# Fitting a minibinder to a BTB domain

A tyrosine near the end of a target helix stands out at this site, with both helices of the binder gathered around it. The target is a BTB domain-containing protein from the Closterium peracerosum-strigosum-littorale complex, and the binder is a 68-residue miniprotein. All structures and binding changes here are computed, and none has been checked by measurement.

Target sequence: MFSSGFQEERSRLVQIQDMDRATLKLLLAFMYSGVLDMTSAKSRELELLNAADKYGVEELKQYLELPLCALLSTVNAFELLRASERHDVPHLKEASVEHIIHKMDREESAIILKEMMFGDDMTERVLAGTIMERLWLSKP

Starting binder: QKKDTVTFTEDEDAELAFLIEALSELRRAAAKPSSPGSFSGGSRLSEDLKIVRRRLRKFARRILDRDR

That tyrosine is Tyr32. The binder also pairs a short strand with target Gln17 and Met19, and lays its first helix across target Met31 and Tyr55. Every mutation is on the binder, and each variant is compared with the parent sequence, the best design so far.

## 1. Position 5

The first variant has arginine in place of Thr5, a strand residue resting on target Met19. It is predicted to bind about as tightly as the parent sequence, which stays. Arg5 forms a salt bridge with target Asp18, but binder Thr7 loses its hydrogen bond to that aspartate, so the changes may cancel.

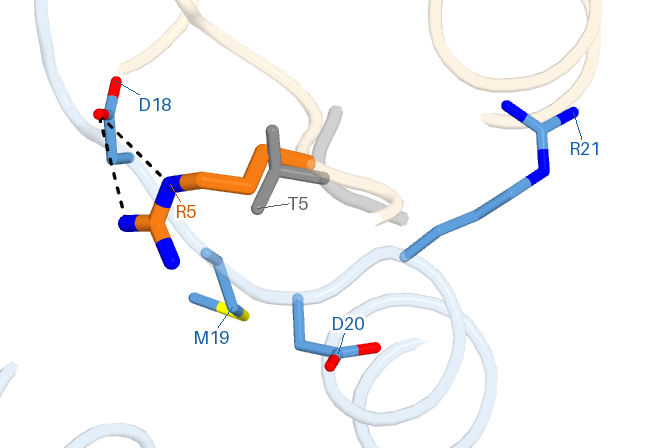
Arginine in place of Thr5 near target Asp18 and Met19, with the old side chain gray, the new one orange and target residues blue. In every panel, a dashed line is a polar contact in that particular model; some don't hold up in repeat predictions, and the text doesn't count them.

## 2. Positions 5 and 7

Arginine in place of Thr5 returns with valine in place of Thr7, which touches target Ile16 and hydrogen-bonds to Asp18. Set against the parent sequence, its computed binding is indistinguishable, and neither mutation is kept. Val7 retains only the Ile16 contact, while Arg5 bridges target Asp18 and Glu47. Exposed salt bridges may gain little over contact with water.

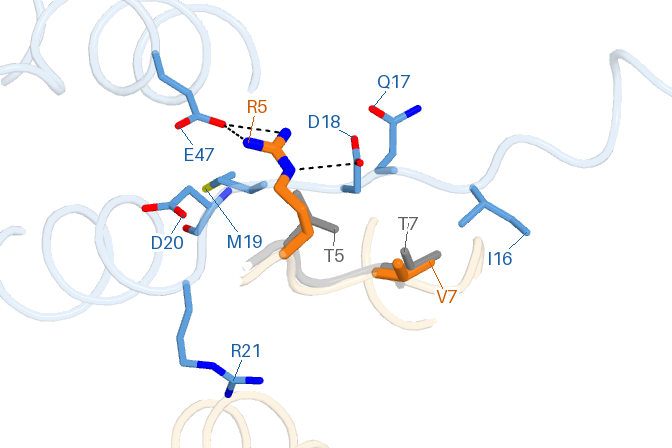
Arginine in place of Thr5 and valine in place of Thr7, beside target Ile16, Asp18 and Glu47.

## 3. Position 60

Next comes tryptophan in place of Ala60, a second-helix residue that grazes target Leu28. This lowers predicted affinity and is dropped. Trp60 lies against target Lys25, Leu28 and Ala29, but binder Arg68 comes close to the similarly charged target Arg21. The bulky ring may shift the helix unfavorably.

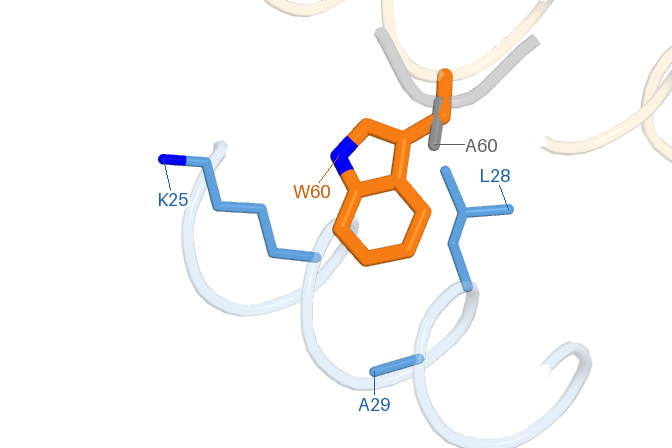
Tryptophan in place of Ala60, with target Lys25, Leu28 and Ala29.

## 4. Positions 6 and 23

This variant has leucine in place of Val6, which contacts target Arg21 and Leu24, and phenylalanine in place of Leu23, which rests on target Met31. Should the binder carry both, its affinity is expected to fall, so the parent sequence stands. Leu6 keeps valine's contacts. Phe23 reaches target Tyr32, whose backbone loses a hydrogen bond from binder Arg27. Either enlargement could be responsible.

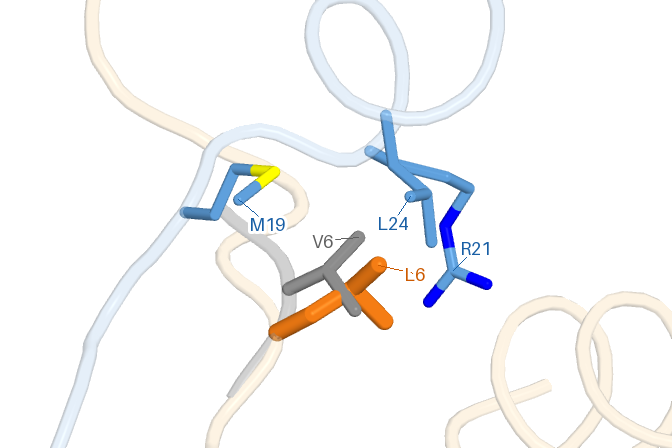
Leucine in place of Val6, with target Met19, Arg21 and Leu24.

## 5. Position 6

Here the mutation is tryptophan in place of Val6, whose backbone pairs with target Met19. The variant is predicted to bind far less tightly and is discarded. The model cannot place it reliably on the target. Probably the space beside target Arg21 and Leu24 is too small for the ring.

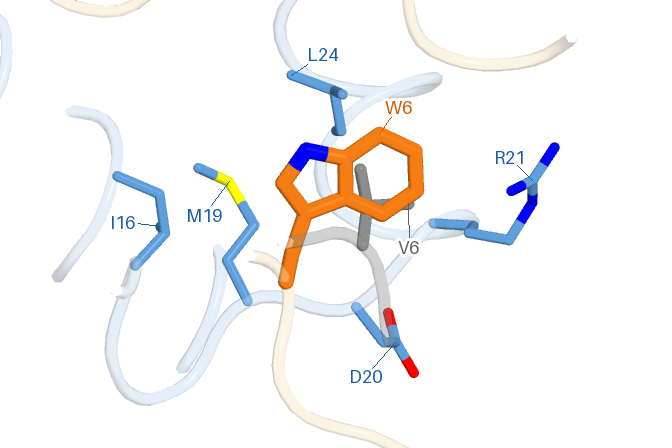
Tryptophan in place of Val6, with target Met19, Arg21 and Leu24.

## 6. Positions 16 and 67

Isoleucine in place of Leu16, which leans on target Tyr55, comes with glutamine in place of Asp67, which just brushes target Arg21. Computed binding is inferior to the parent sequence's, and both are dropped. Ile16 adds a contact with target Leu28 as binder Leu64 loses its own; Gln67 remains peripheral. Isoleucine's poorer fit in helices or the lost negative charge might explain it.

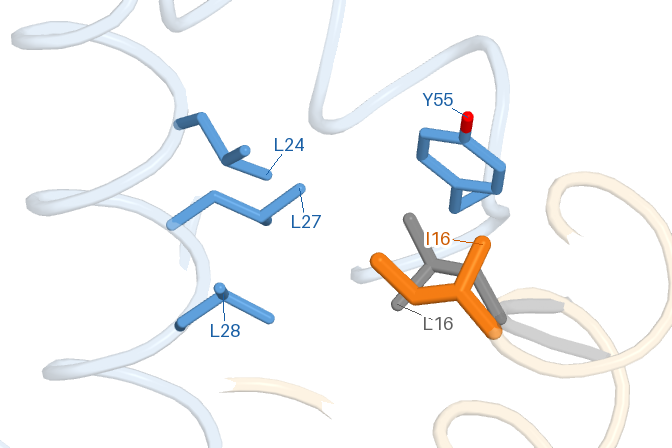
Isoleucine in place of Leu16, with target Leu28 and Tyr55.

## 7. Position 23

What does arginine in place of Leu23, the residue on target Met31, do? It lowers modelled affinity and is not kept. Arg23 hydrogen-bonds to the Met31 backbone and forms a salt bridge with target Glu59, but binder Arg27 loses its bonds to the backbone of target Met31 and Tyr32. Leucine's compact, nonpolar shape seems to fit better.

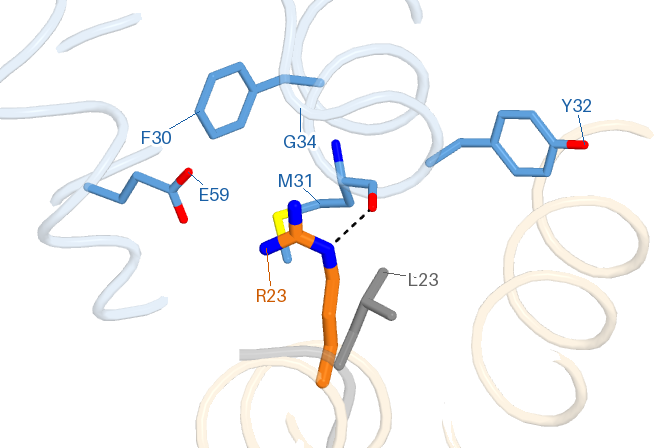
Arginine in place of Leu23, with target Met31, Tyr32 and Glu59.

## 8. Positions 27 and 57

This variant has lysine in place of Arg27, which bonds to the backbone of target Met31 and Tyr32, and glutamate in place of Arg57, which hydrogen-bonds to Tyr32. With both, affinity is expected to hold steady, and the parent sequence remains. Lys27 keeps the Met31 bond and Glu57 makes a backbone hydrogen bond with Tyr32, which may be enough.

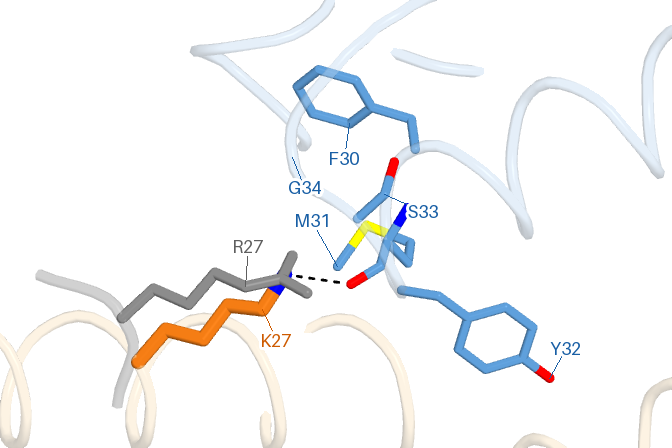
Lysine in place of Arg27, with target Phe30, Met31 and Tyr32.

## 9. Position 23

Phenylalanine in place of Leu23 now appears alone, over target Met31. This variant is predicted to bind less tightly and is set aside. Phe23 still touches Met31, but binder Arg27 again loses its bond to the target Tyr32 backbone. Both larger replacements may crowd this neighbor, and phenylalanine alone could account for the decline in variant 4.

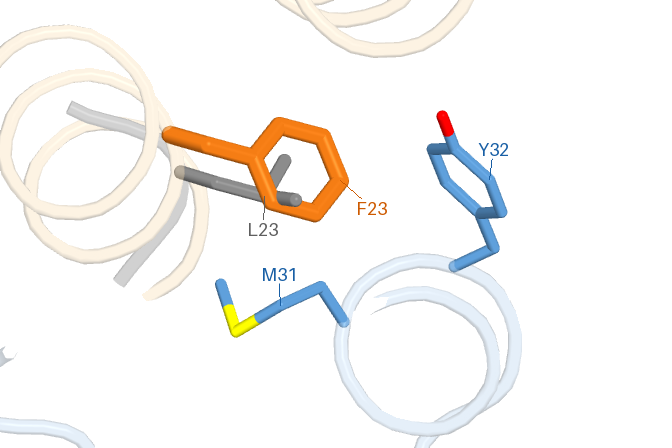
Phenylalanine in place of Leu23, with target Met31 and Tyr32.

## 10. Position 60

The mutation is glutamate in place of Ala60, which hardly reaches target Leu28. Computed binding is superior, and this variant becomes the parent sequence. Glu60 lays its side chain on Leu28 and hydrogen-bonds to target Tyr32, while nearby leucine contacts rearrange. Unlike tryptophan, it is slender and ends in a good acceptor for a tyrosine hydroxyl, a likely reason for the gain.

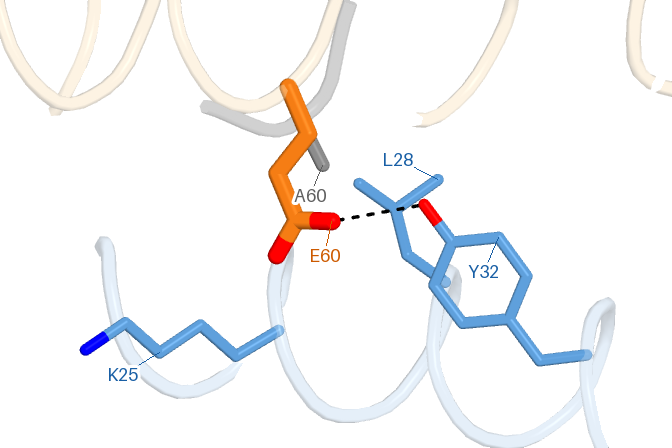
Glutamate in place of Ala60, with target Lys25, Leu28 and Tyr32.

## 11. Positions 4 and 8

Methionine in place of Asp4, which forms a salt bridge with target Arg21, comes with tryptophan in place of Phe8, which covers target Gln17, Met19 and Leu24. Together they raise predicted affinity, and both enter the parent sequence. Met4 gives up the salt bridge, stays against Arg21 and adds a backbone hydrogen bond with target Asp20. Trp8 covers the same residues, perhaps more fully, and binder Glu10 gains a hydrogen bond to target Gln17. Neither mutation can be credited alone.

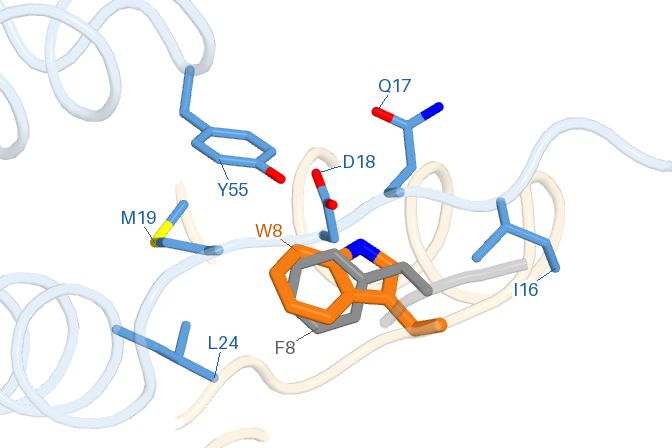
Tryptophan in place of Phe8, with target Gln17, Met19 and Leu24.

## 12. Position 50

Lys50 has no lasting contact with the target. Should the binder carry aspartate in place of Lys50, its affinity is expected to stay level, so lysine remains. Asp50 also makes no steady contact, probably why reversing the charge matters little. Binder Glu10 loses its new bond to target Gln17 without evident cost.

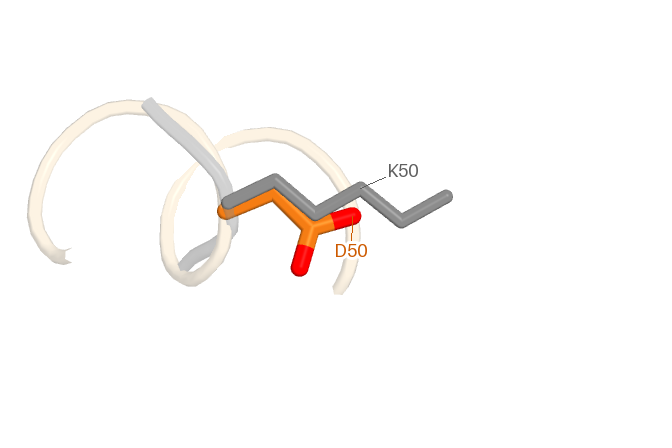
Aspartate in place of Lys50, with no target residue near enough to be drawn.

## 13. Position 57

This variant has serine in place of Arg57, which now rests on target Tyr32. It is predicted to bind about as tightly as the parent sequence and is not adopted. Ser57 only skims the tyrosine, suggesting that the long arginine contributes little.

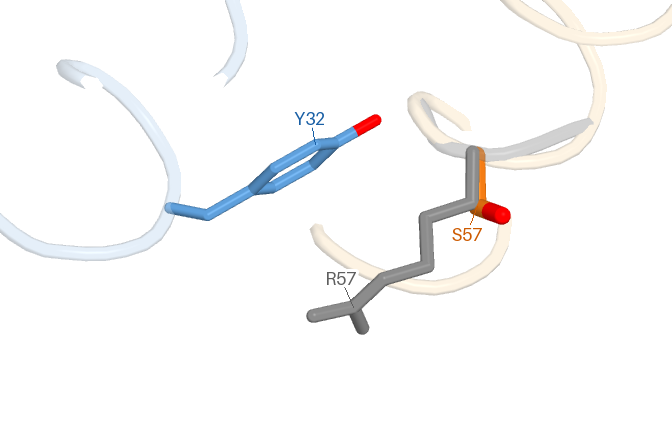
Serine in place of Arg57, beside target Tyr32.

## 14. Positions 56 and 57

Alanine in place of Leu56, which contacts target Leu28 and Tyr32, comes with phenylalanine in place of Arg57, also on Tyr32. Computed binding is far inferior, and both are discarded. Ala56 no longer reaches Leu28, and Phe57 scarcely meets Tyr32. Since position 57 tolerates serine, lost leucine packing is the likelier cause, though phenylalanine may contribute.

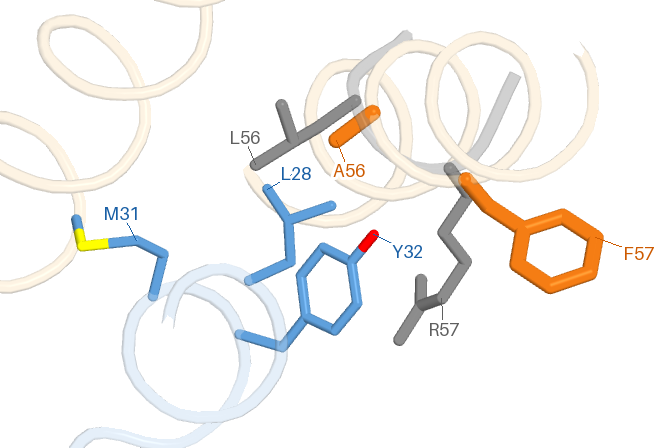
Alanine in place of Leu56 and phenylalanine in place of Arg57, with target Leu28, Met31 and Tyr32.

## 15. Position 5

Arginine in place of Thr5 is tried in the current parent sequence, where the threonine touches target Asp18. It leaves predicted affinity essentially unchanged and is not kept. Arg5 spreads over target Asp18, Met19 and Asp20 and bridges Asp18 and Glu47. Again, the cost of shedding water may offset these charge pairs.

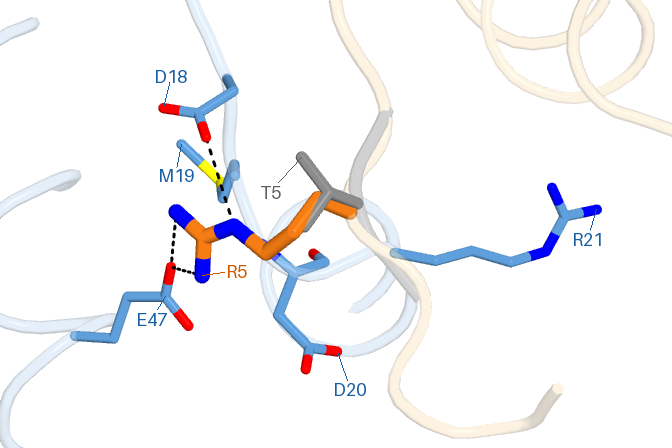
Arginine in place of Thr5, with target Asp18, Met19, Asp20 and Glu47.

## 16. Position 7

Thr7 now lies against target Ile16 and Asp18. With valine in place of Thr7, affinity is expected to hold steady, so threonine stays. Val7 touches only Ile16. Both side chains are branched and suit a strand, so the hydroxyl appears dispensable.

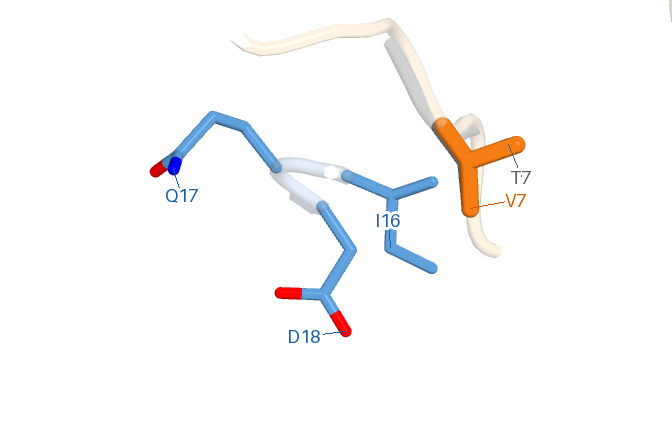
Valine in place of Thr7, with target Ile16, Gln17 and Asp18.

## 17. Positions 5 and 47

Arginine in place of Thr5, next to target Asp18, is joined by arginine in place of the binder's own Glu47, which has no stable target contact. The variant is predicted to bind about as tightly as the parent sequence, and neither is retained. Arg5 pairs with Asp18 and Arg47 stays clear of the interface, so the added charge seems to buy little.

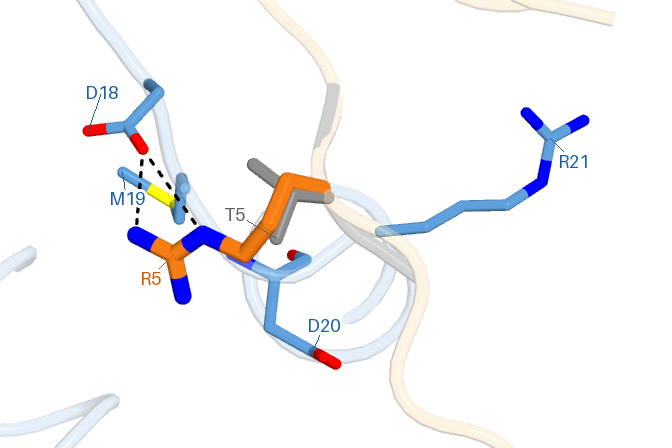
Arginine in place of Thr5, with target Asp18, Met19 and Asp20.

## 18. Positions 10 and 56

This variant has tyrosine in place of Glu10, which hydrogen-bonds to target Gln17 and the Gln15 backbone, and glutamine in place of Leu56, which sits on target Leu28 and Tyr32. Computed binding is far inferior, and the parent sequence stands. No dependable bound structure emerges. A polar group at nonpolar position 56 is a plausible cause, but the tyrosine cannot be excluded.

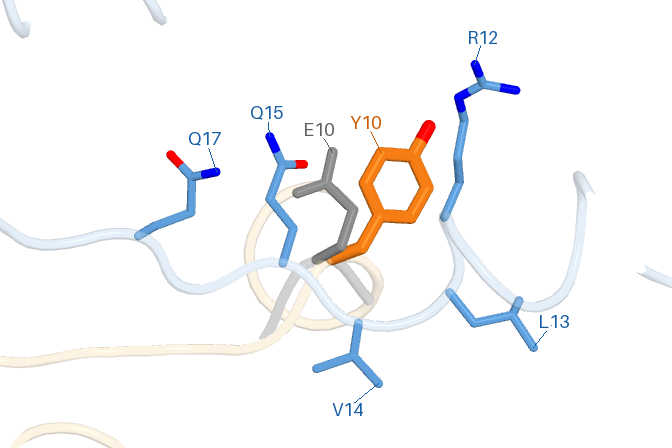
Tyrosine in place of Glu10, with target Val14, Gln15 and Gln17.

## What this target wants

The best design is variant 11, with methionine in place of Asp4, tryptophan in place of Phe8 and glutamate in place of Ala60. It is predicted to bind far more tightly than the starting binder, with a confidently modelled interface.

Final binder: QKKMTVTWTEDEDAELAFLIEALSELRRAAAKPSSPGSFSGGSRLSEDLKIVRRRLRKFERRILDRDR

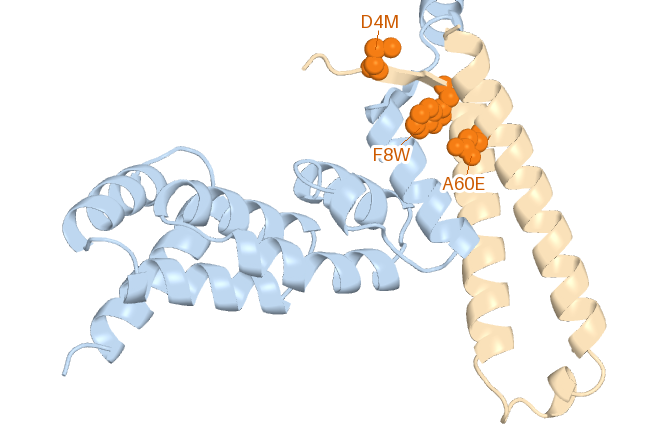
The final complex, with the target pale blue, the binder pale orange and the side chains that differ from the start as orange spheres.

The predictions favor a binder strand paired with target Gln17, Met19 and Arg21, with compact valine at position 6 and Met4 and Trp8 taken together. On the first helix they favor leucine at 23 over target Met31, leaving Arg27 room to bond to the target backbone. Binder Asp13, Leu16, Ala17 and Ile20 surround target Tyr55, though only Leu16 was varied. On the second helix they favor leucine at 56 and glutamate at 60, both engaging target Leu28 and Tyr32.

They disfavor tryptophan at 6 or 60, phenylalanine or arginine at 23, and probably small or polar residues at 56. The substitutions tried at binder positions 5, 7, 47 and 50, and serine at 57, make little predicted difference. Extra salt bridges alone bring no computed gain; a close fit appears to matter more.